Side-chain replacements in a minibinder against an archaeal lysine--tRNA ligase

The target was lysine--tRNA ligase from Candidatus Bathyarchaeota archaeon, possibly a single domain of it: MDRAEYYIENYAPENMKIKIVDKVPVEVISSISMSEREFLKTLAEKIEIRKPTPKEFEAEIVENARRMGIDIKRAFQILYKVILGRDSGPRLAPFILSLNEEFIVKRLKLLE

The starting design was a 92-residue minibinder: MPSFEDVKELIERAKRADEAGDSYRSADLLDQILDATDEIDKNLSEKEIEDFRARVVKRLKPLYPKAHLVLKAYIEEQSKKYGFLRKILENQ

In silico complex, binder last:
């Protein structure tokens, strides 16, 4: 059975029930390795320098996950975990790029 | 217990998810296909496992050339871990 409903919170105009967590859960922070933190930081920096298209951002996820030895499914999961506190969610790249840039950059750097 | 019909349905769902651009969901469905295949294998002889996995590969192979980047990269990643999946990449 598929569940397509998402909660939309402040940063996502999509008609979906998406709930962005106020803080990265402690268990998520403790589960993230140093290479996974560097992966997140690299993605944040790319958004800061020049906002990619969703397709470009998906390519960045794959390329940087491979470079850093992170399984591709895990790379997506840690992105969902730090933003939604879940292992899955909406299509990730368009969702991330629809969010307030200052917010998402700080979140991926694990500063909020 | 999963059946081969369950595997075929999961493959169709993975195809539809990828076509819709839901690349993570399509990769997650591939994991479910592999998990189901492993469960079915438990009830098969070594020869039967070989034949069954060939049938799964035959249905997955057309997905690869059409797949978006994430699913394509995930298939490539899994083929390094699971030898029978390398057949998906042959002649690509």
């Amino acid at each position: 059975m598929d569940r397509a409903e998402y909660y939309i919170e402040n940063y996502a105009p999509e008609n979906m029930k998406i709930k962005i967590v106020d803080k990265v859960p402690v268990e998520v922070i403790s589960s993230i390795s140093m290479s996974e933190r560097e992966f997140l930081k690299t993605l944040a920096e790319k958004i800061e320098i020049r906002k990619p298209t969703p397709k470009e951002f998906e390519a960045e996820i794959v390329e940087n996950a491979r470079r850093m030895g992170i399984d591709i499914k895990r790379a997506f999961q840690i992105l969902y975990k730090v933003i939604l506190g879940r292992d899955s969610g909406p299509r990730l790249a368009p969702f991330i790029l629809s969010l307030n840039e200052e917010f998402i950059v700080k979140r991926l750097k694990l500063l909020e | 217990m999963p059946s081969f019909e369950d595997v075929k349905e999961l493959i169709e769902r993975a195809k539809r998810a990828d076509e819709a651009g839901d690349s993570y969901r399509s990769a997650d469905l591939l994991d479910q296909i592999l998990d189901a295949t492993d469960e079915i294998d438990k009830n098969l002889s070594e020869k039967e496992i070989e034949d069954f996995r060939a049938r799964v590969v035959k249905r997955l192979k057309p997905l690869y050339p059409k797949a978006h980047l994430v699913l394509k990269a995930y298939i490539e990643e899994q083929s390094k871990k699971y030898g029978f999946l390398r057949k998906i990449l042959e002649n690509q």

The target site comprised helical residues between Glu58 and Tyr80 and the loop residues Ile70, Asp71, Asp87, Ser88 and Arg91. The binder faced it mainly with its second and fourth helices. All structures and binding effects here are model predictions, not experimental findings. Each mutant was made from, and compared with, the best design so far.

The first mutant changed Tyr24 to Ser in the binder's second helix. The tyrosine lay against target Lys73, Phe76, Tyr80 and Ser88 and hydrogen-bonded to the backbone of Asp87. The variant was predicted to bind far less avidly than the starting design. No reliable complex emerged, probably because serine was too small to span that surface.

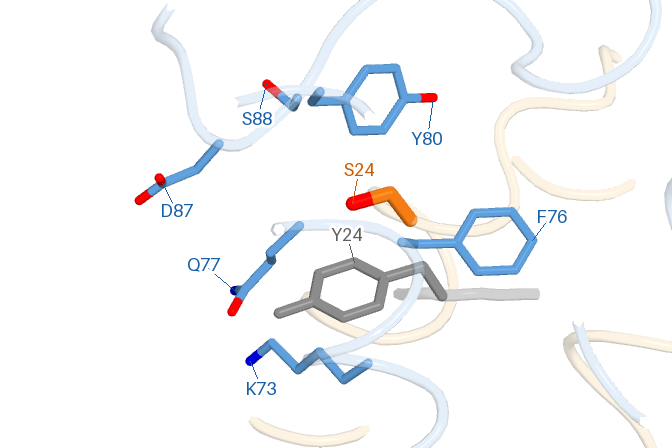
Tyr24 to Ser near target Lys73, Phe76, Tyr80 and Asp87, with the old side chain gray, the new one orange and target residues blue. Each close-up shows one of several predicted models, with close polar atoms joined by dashes; only those that persist from model to model count as bonds in the text.

The next mutant paired Val70 to Glu with Ala73 to Trp in the fourth helix. Val70 rested on target Glu58 and Phe76, while Ala73 only grazed Val62, Arg66 and Ile72. With both applied, predicted binding was greatly reduced, and the binder's position became uncertain. Charge repulsion from Glu58 or crowding by the tryptophan could each have been responsible.

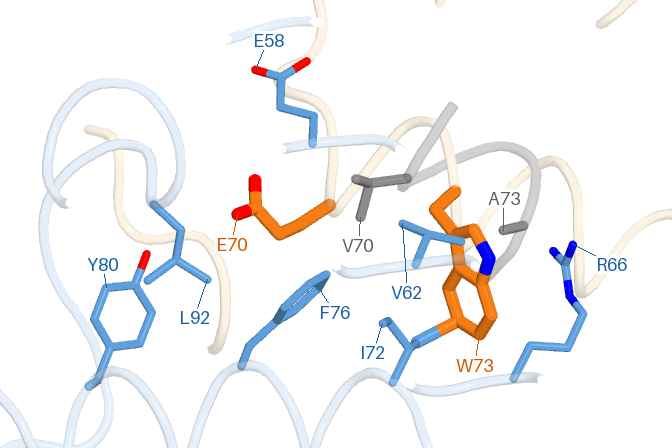
Val70 to Glu and Ala73 to Trp, with target Glu58, Val62, Arg66, Ile72 and Phe76.

The binder was then changed by Tyr24 to Ile, removing the ring that lay against target Phe76 and Tyr80. What followed was a severe impairment of modelled binding, with no dependable placement. Greasiness alone seemed insufficient, as a branched side chain offers neither a flat face nor tyrosine's reach.

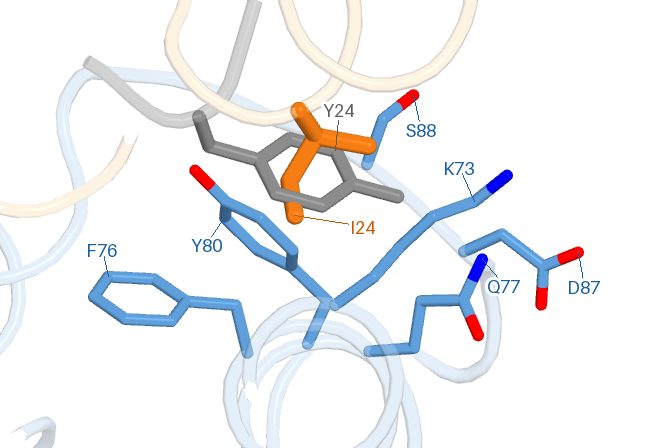
Tyr24 to Ile, with target Lys73, Phe76, Tyr80 and Asp87.

Another mutant combined Asp22 to Ser and Glu77 to Arg. Asp22, in a binder loop, touched target Arg91. Glu77, in the fourth helix, met Ile72 and the like-charged Asp71 and hydrogen-bonded to the Ile72 backbone. The pair yielded a far looser predicted binder with no settled position. Arginine might have complemented Asp71, but it cannot accept a hydrogen bond as glutamate does. The two effects were not separable here.

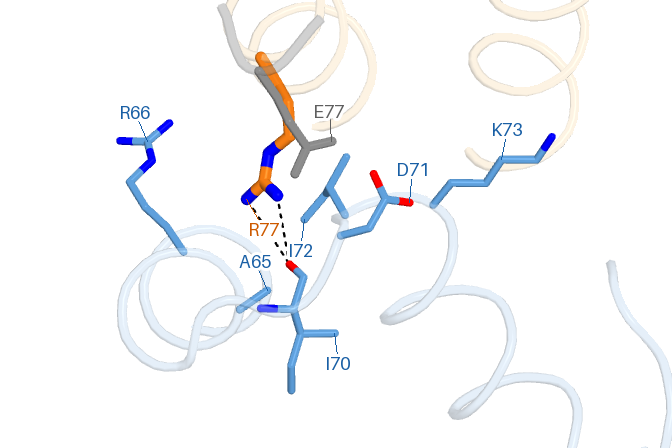
Glu77 to Arg, with target Arg66, Asp71, Ile72 and Lys73.

Tyr24 to Glu put an acid in place of the ring that contacted target Lys73, Phe76 and Tyr80. This binder was expected to grip much less firmly, and it could not be placed reliably. Any attraction to Lys73 apparently failed to repay the lost aromatic packing.

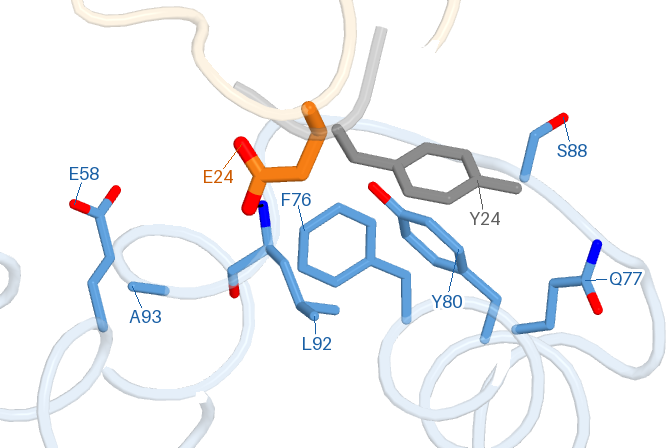
Tyr24 to Glu, with target Phe76, Gln77, Tyr80 and Ser88.

Tyr24 to Phe came together with Ala73 to Leu. The tyrosine's hydrogen bond went to the target's Asp87 backbone, and the alanine sat just within reach of Val62, Arg66 and Ile72. The variant was predicted to bind less avidly. Phe24 kept the ring contacts and added target Gln77 but lost the hydrogen bond, while Leu73 pressed on Val62 and Arg66, and nearby contacts rearranged. The ring seemed to preserve the binding mode, with the cost coming from the missing hydroxyl, the bulkier leucine or both.

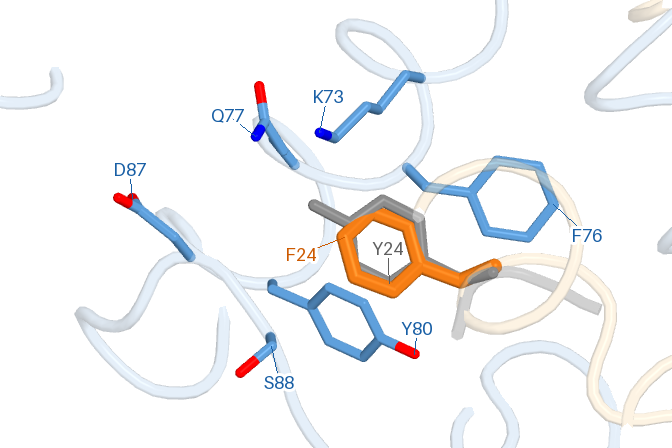
Tyr24 to Phe, with target Lys73, Phe76, Gln77, Tyr80 and Asp87.

Asp22 to Asn removed the charge from the loop residue touching target Arg91. With it applied, computed binding was roughly maintained. The binder shifted, but Asn22 still lay against Arg91, suggesting that this contact did not need a charge. The starting design was kept.

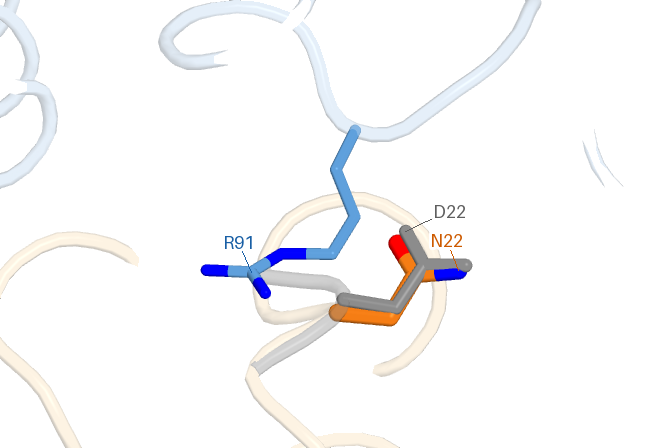
Asp22 to Asn beside target Arg91.

The binder was next changed by Tyr24 to His and Val70 to Asn, at two positions that both rested on target Phe76. Modelled binding was badly impaired, and no trustworthy complex formed. A smaller, more polar ring and an amide probably covered the phenylalanine poorly, though neither could be blamed alone.

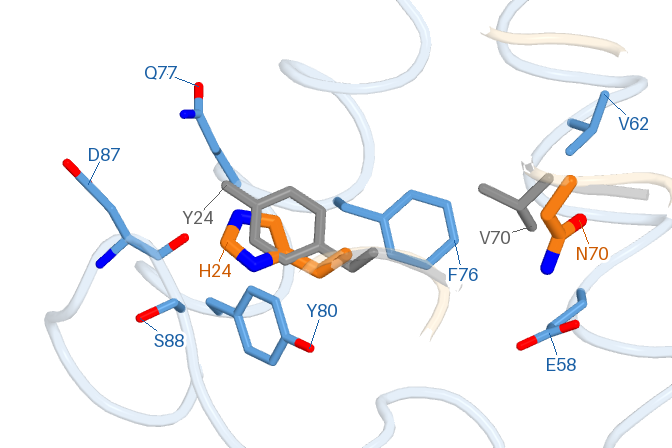
Tyr24 to His and Val70 to Asn, overlaid on the earlier design's pose, with target Glu58, Val62, Phe76 and Tyr80.

Gln78 to Lys altered a fourth-helix residue with no steady target contact. It yielded a tighter predicted binder and was carried forward. Lys78 only brushed target Asp71. Elsewhere, binder Ser23 gained a hydrogen bond to Glu58 and contact with Phe76, and the backbone hydrogen bond to Arg91 passed from binder Gly21 to Ala20. The positive charge may have eased the close approach of binder Glu77 to target Asp71.

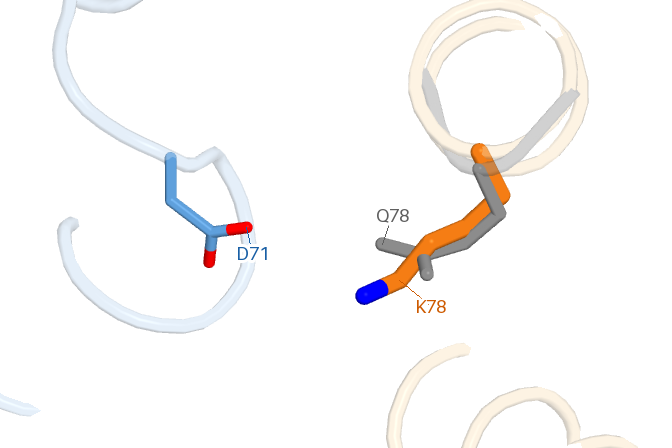
Gln78 to Lys near target Asp71.

On this new background, Glu77 to Arg was tried alone, replacing the acid that touched target Asp71 and hydrogen-bonded to the Ile72 backbone. The mutant was expected to grip far less firmly than the best design so far, and its position was unresolved. The backbone hydrogen bond apparently mattered more than matching Asp71's charge.

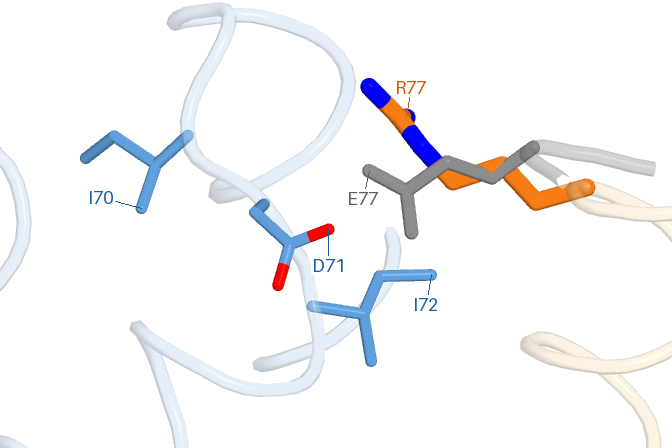
Glu77 to Arg, with target Ile70, Asp71 and Ile72.

Ala73 to Trp was also tried alone, where the methyl group skimmed target Val62, Arg66 and Ile72. The variant was predicted to bind far less avidly, with no credible placement. The gap was probably too shallow for an indole, which could by itself explain the earlier result with Val70 to Glu.

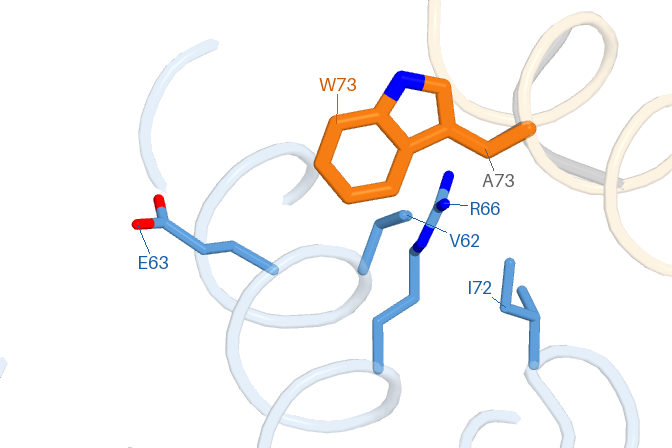
Ala73 to Trp, with target Val62, Glu63, Arg66 and Ile72.

Asp31 to Glu lengthened a second-helix acid that formed a salt bridge with target Lys73. With it applied, predicted binding was reduced. Glu31 kept the bridge and also lay against the lysine, so the contacts did not explain the decline. The extra flexibility of glutamate was one possible cost.

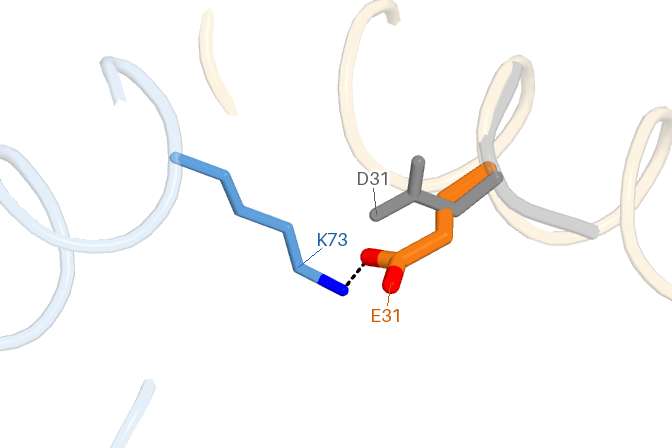
Asp31 to Glu beside target Lys73.

The binder was then changed by Phe52 to Leu and Leu69 to Val. Phe52, in the third helix, had no steady target contact, while Leu69, in the fourth, rested on target Ala59 and Val62. A large enhancement of modelled binding followed, and both replacements were retained. Leu52 stayed clear of the target, Val69 met Glu58, and binder Val70 and Ala73 now settled onto Val62. The shorter valine may have let the helix sit closer, but an internal effect of Leu52 could not be excluded.

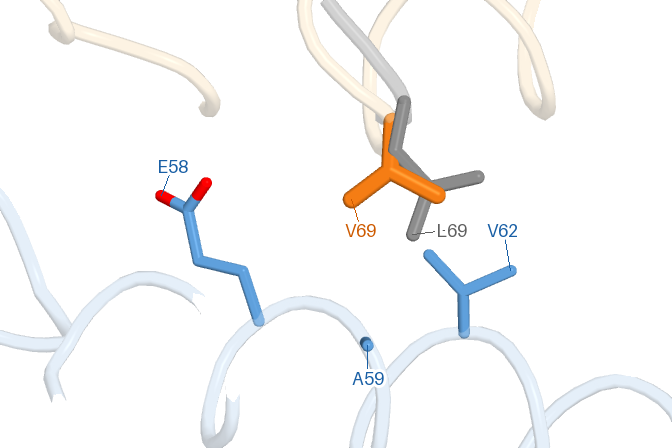
Leu69 to Val, with target Glu58, Ala59 and Val62.

Asp28 to Pro was combined with Glu77 to Gln. Asp28 formed a salt bridge with target Lys73, and Glu77 hydrogen-bonded to the Ile72 backbone. The pair yielded a much looser predicted binder that lacked a dependable position. Proline removed the bridging acid and probably distorted the second helix, so the effect of glutamine itself remained unknown.

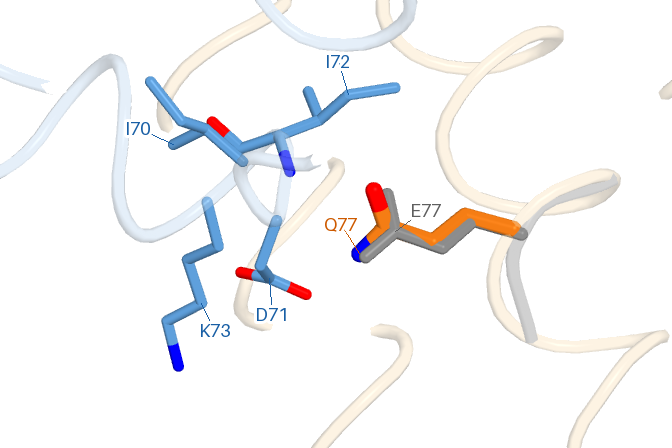
Glu77 to Gln, overlaid on the earlier design's pose, with target Asp71, Ile72 and Lys73.

Glu77 to Leu made the residue beside target Asp71 and the Ile72 backbone nonpolar. This mutant was expected to grip far less firmly. Leu77 made only glancing contact with those residues and could not hydrogen-bond. As with arginine, relieving the like-charge contact did not appear to compensate for the lost bond.

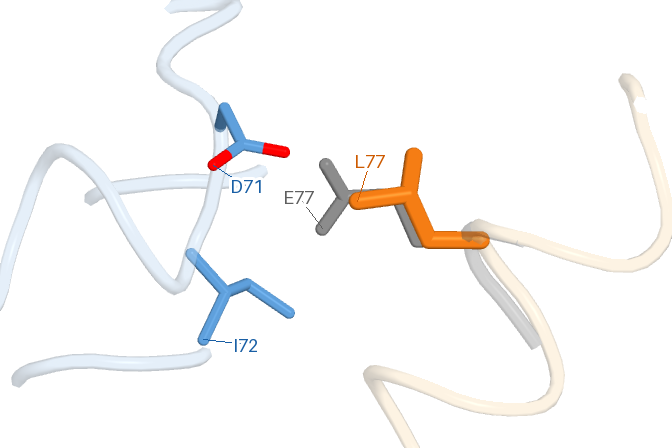
Glu77 to Leu, with target Asp71 and Ile72.

Tyr24 to Ile was paired with Ala73 to Gly. By now the tyrosine also touched and hydrogen-bonded to target Gln77, and the alanine rested on Val62. The variant was predicted to bind much less avidly and could not be positioned reliably. Ile24 alone had been similarly damaging, so little could be inferred about the glycine.

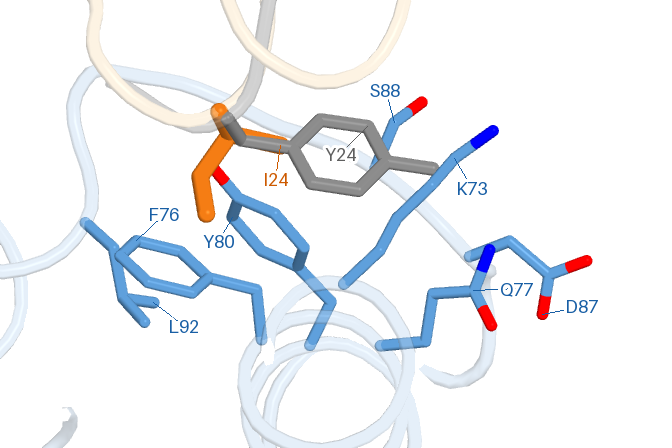
Tyr24 to Ile, overlaid on the earlier design's pose, with target Lys73, Phe76, Gln77 and Tyr80.

Ala27 to Ile enlarged a second-helix residue that had no steady target contact. With it applied, computed binding was enhanced, and the replacement was kept. Ile27 packed against target Ile72 and Lys73, probably filling a vacant space beside the isoleucine and the lysine's hydrocarbon stem.

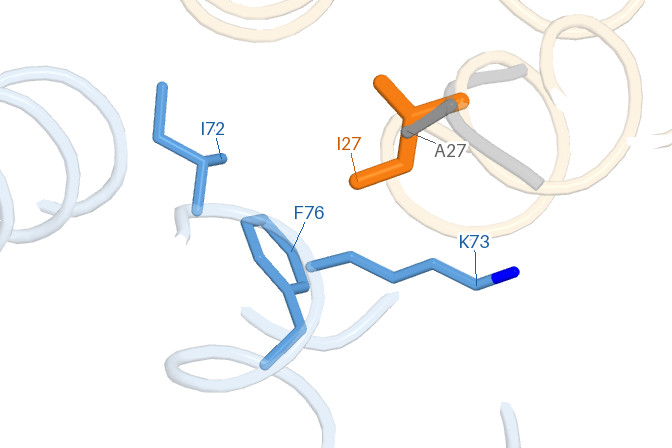
Ala27 to Ile, with target Ile72, Lys73 and Phe76.

The best design overall carried Ala27 to Ile, Phe52 to Leu, Leu69 to Val and Gln78 to Lys. It had a confidently modelled interface and was predicted to bind far better than the start: MPSFEDVKELIERAKRADEAGDSYRSIDLLDQILDATDEIDKNLSEKEIEDLRARVVKRLKPLYPKAHVVLKAYIEEKSKKYGFLRKILENQ

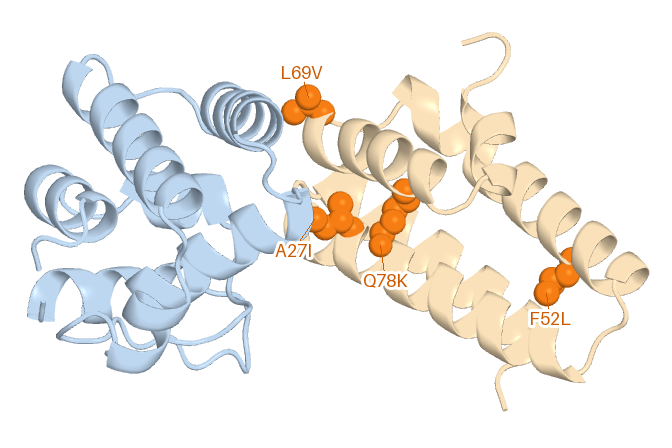
The final complex, with the target pale blue, the binder pale orange and the side chains that differ from the start as orange spheres.

For this target, the predictions favored tyrosine at binder position 24, covering target Phe76 and Tyr80 and hydrogen-bonding to Gln77 and the Asp87 backbone. They favored glutamate at 77 for the Ile72 backbone, despite nearby Asp71, with lysine alongside at 78. Around target Lys73, they favored aspartate at 31 and isoleucine at 27, while the aspartate bridging from 28 was never tested alone. The patch around target Glu58, Ala59 and Val62 appeared to suit compact nonpolar residues: valine at 69 (introduced with leucine at 52), valine at 70 and alanine at 73. Position 22 tolerated losing its charge.

The predictions argued against losing the ring at 24, tryptophan at 73, arginine or leucine at 77 and, less strongly, glutamate at 31. Polar residues at 70 and proline at 28 were also suspect, although they appeared only alongside other replacements.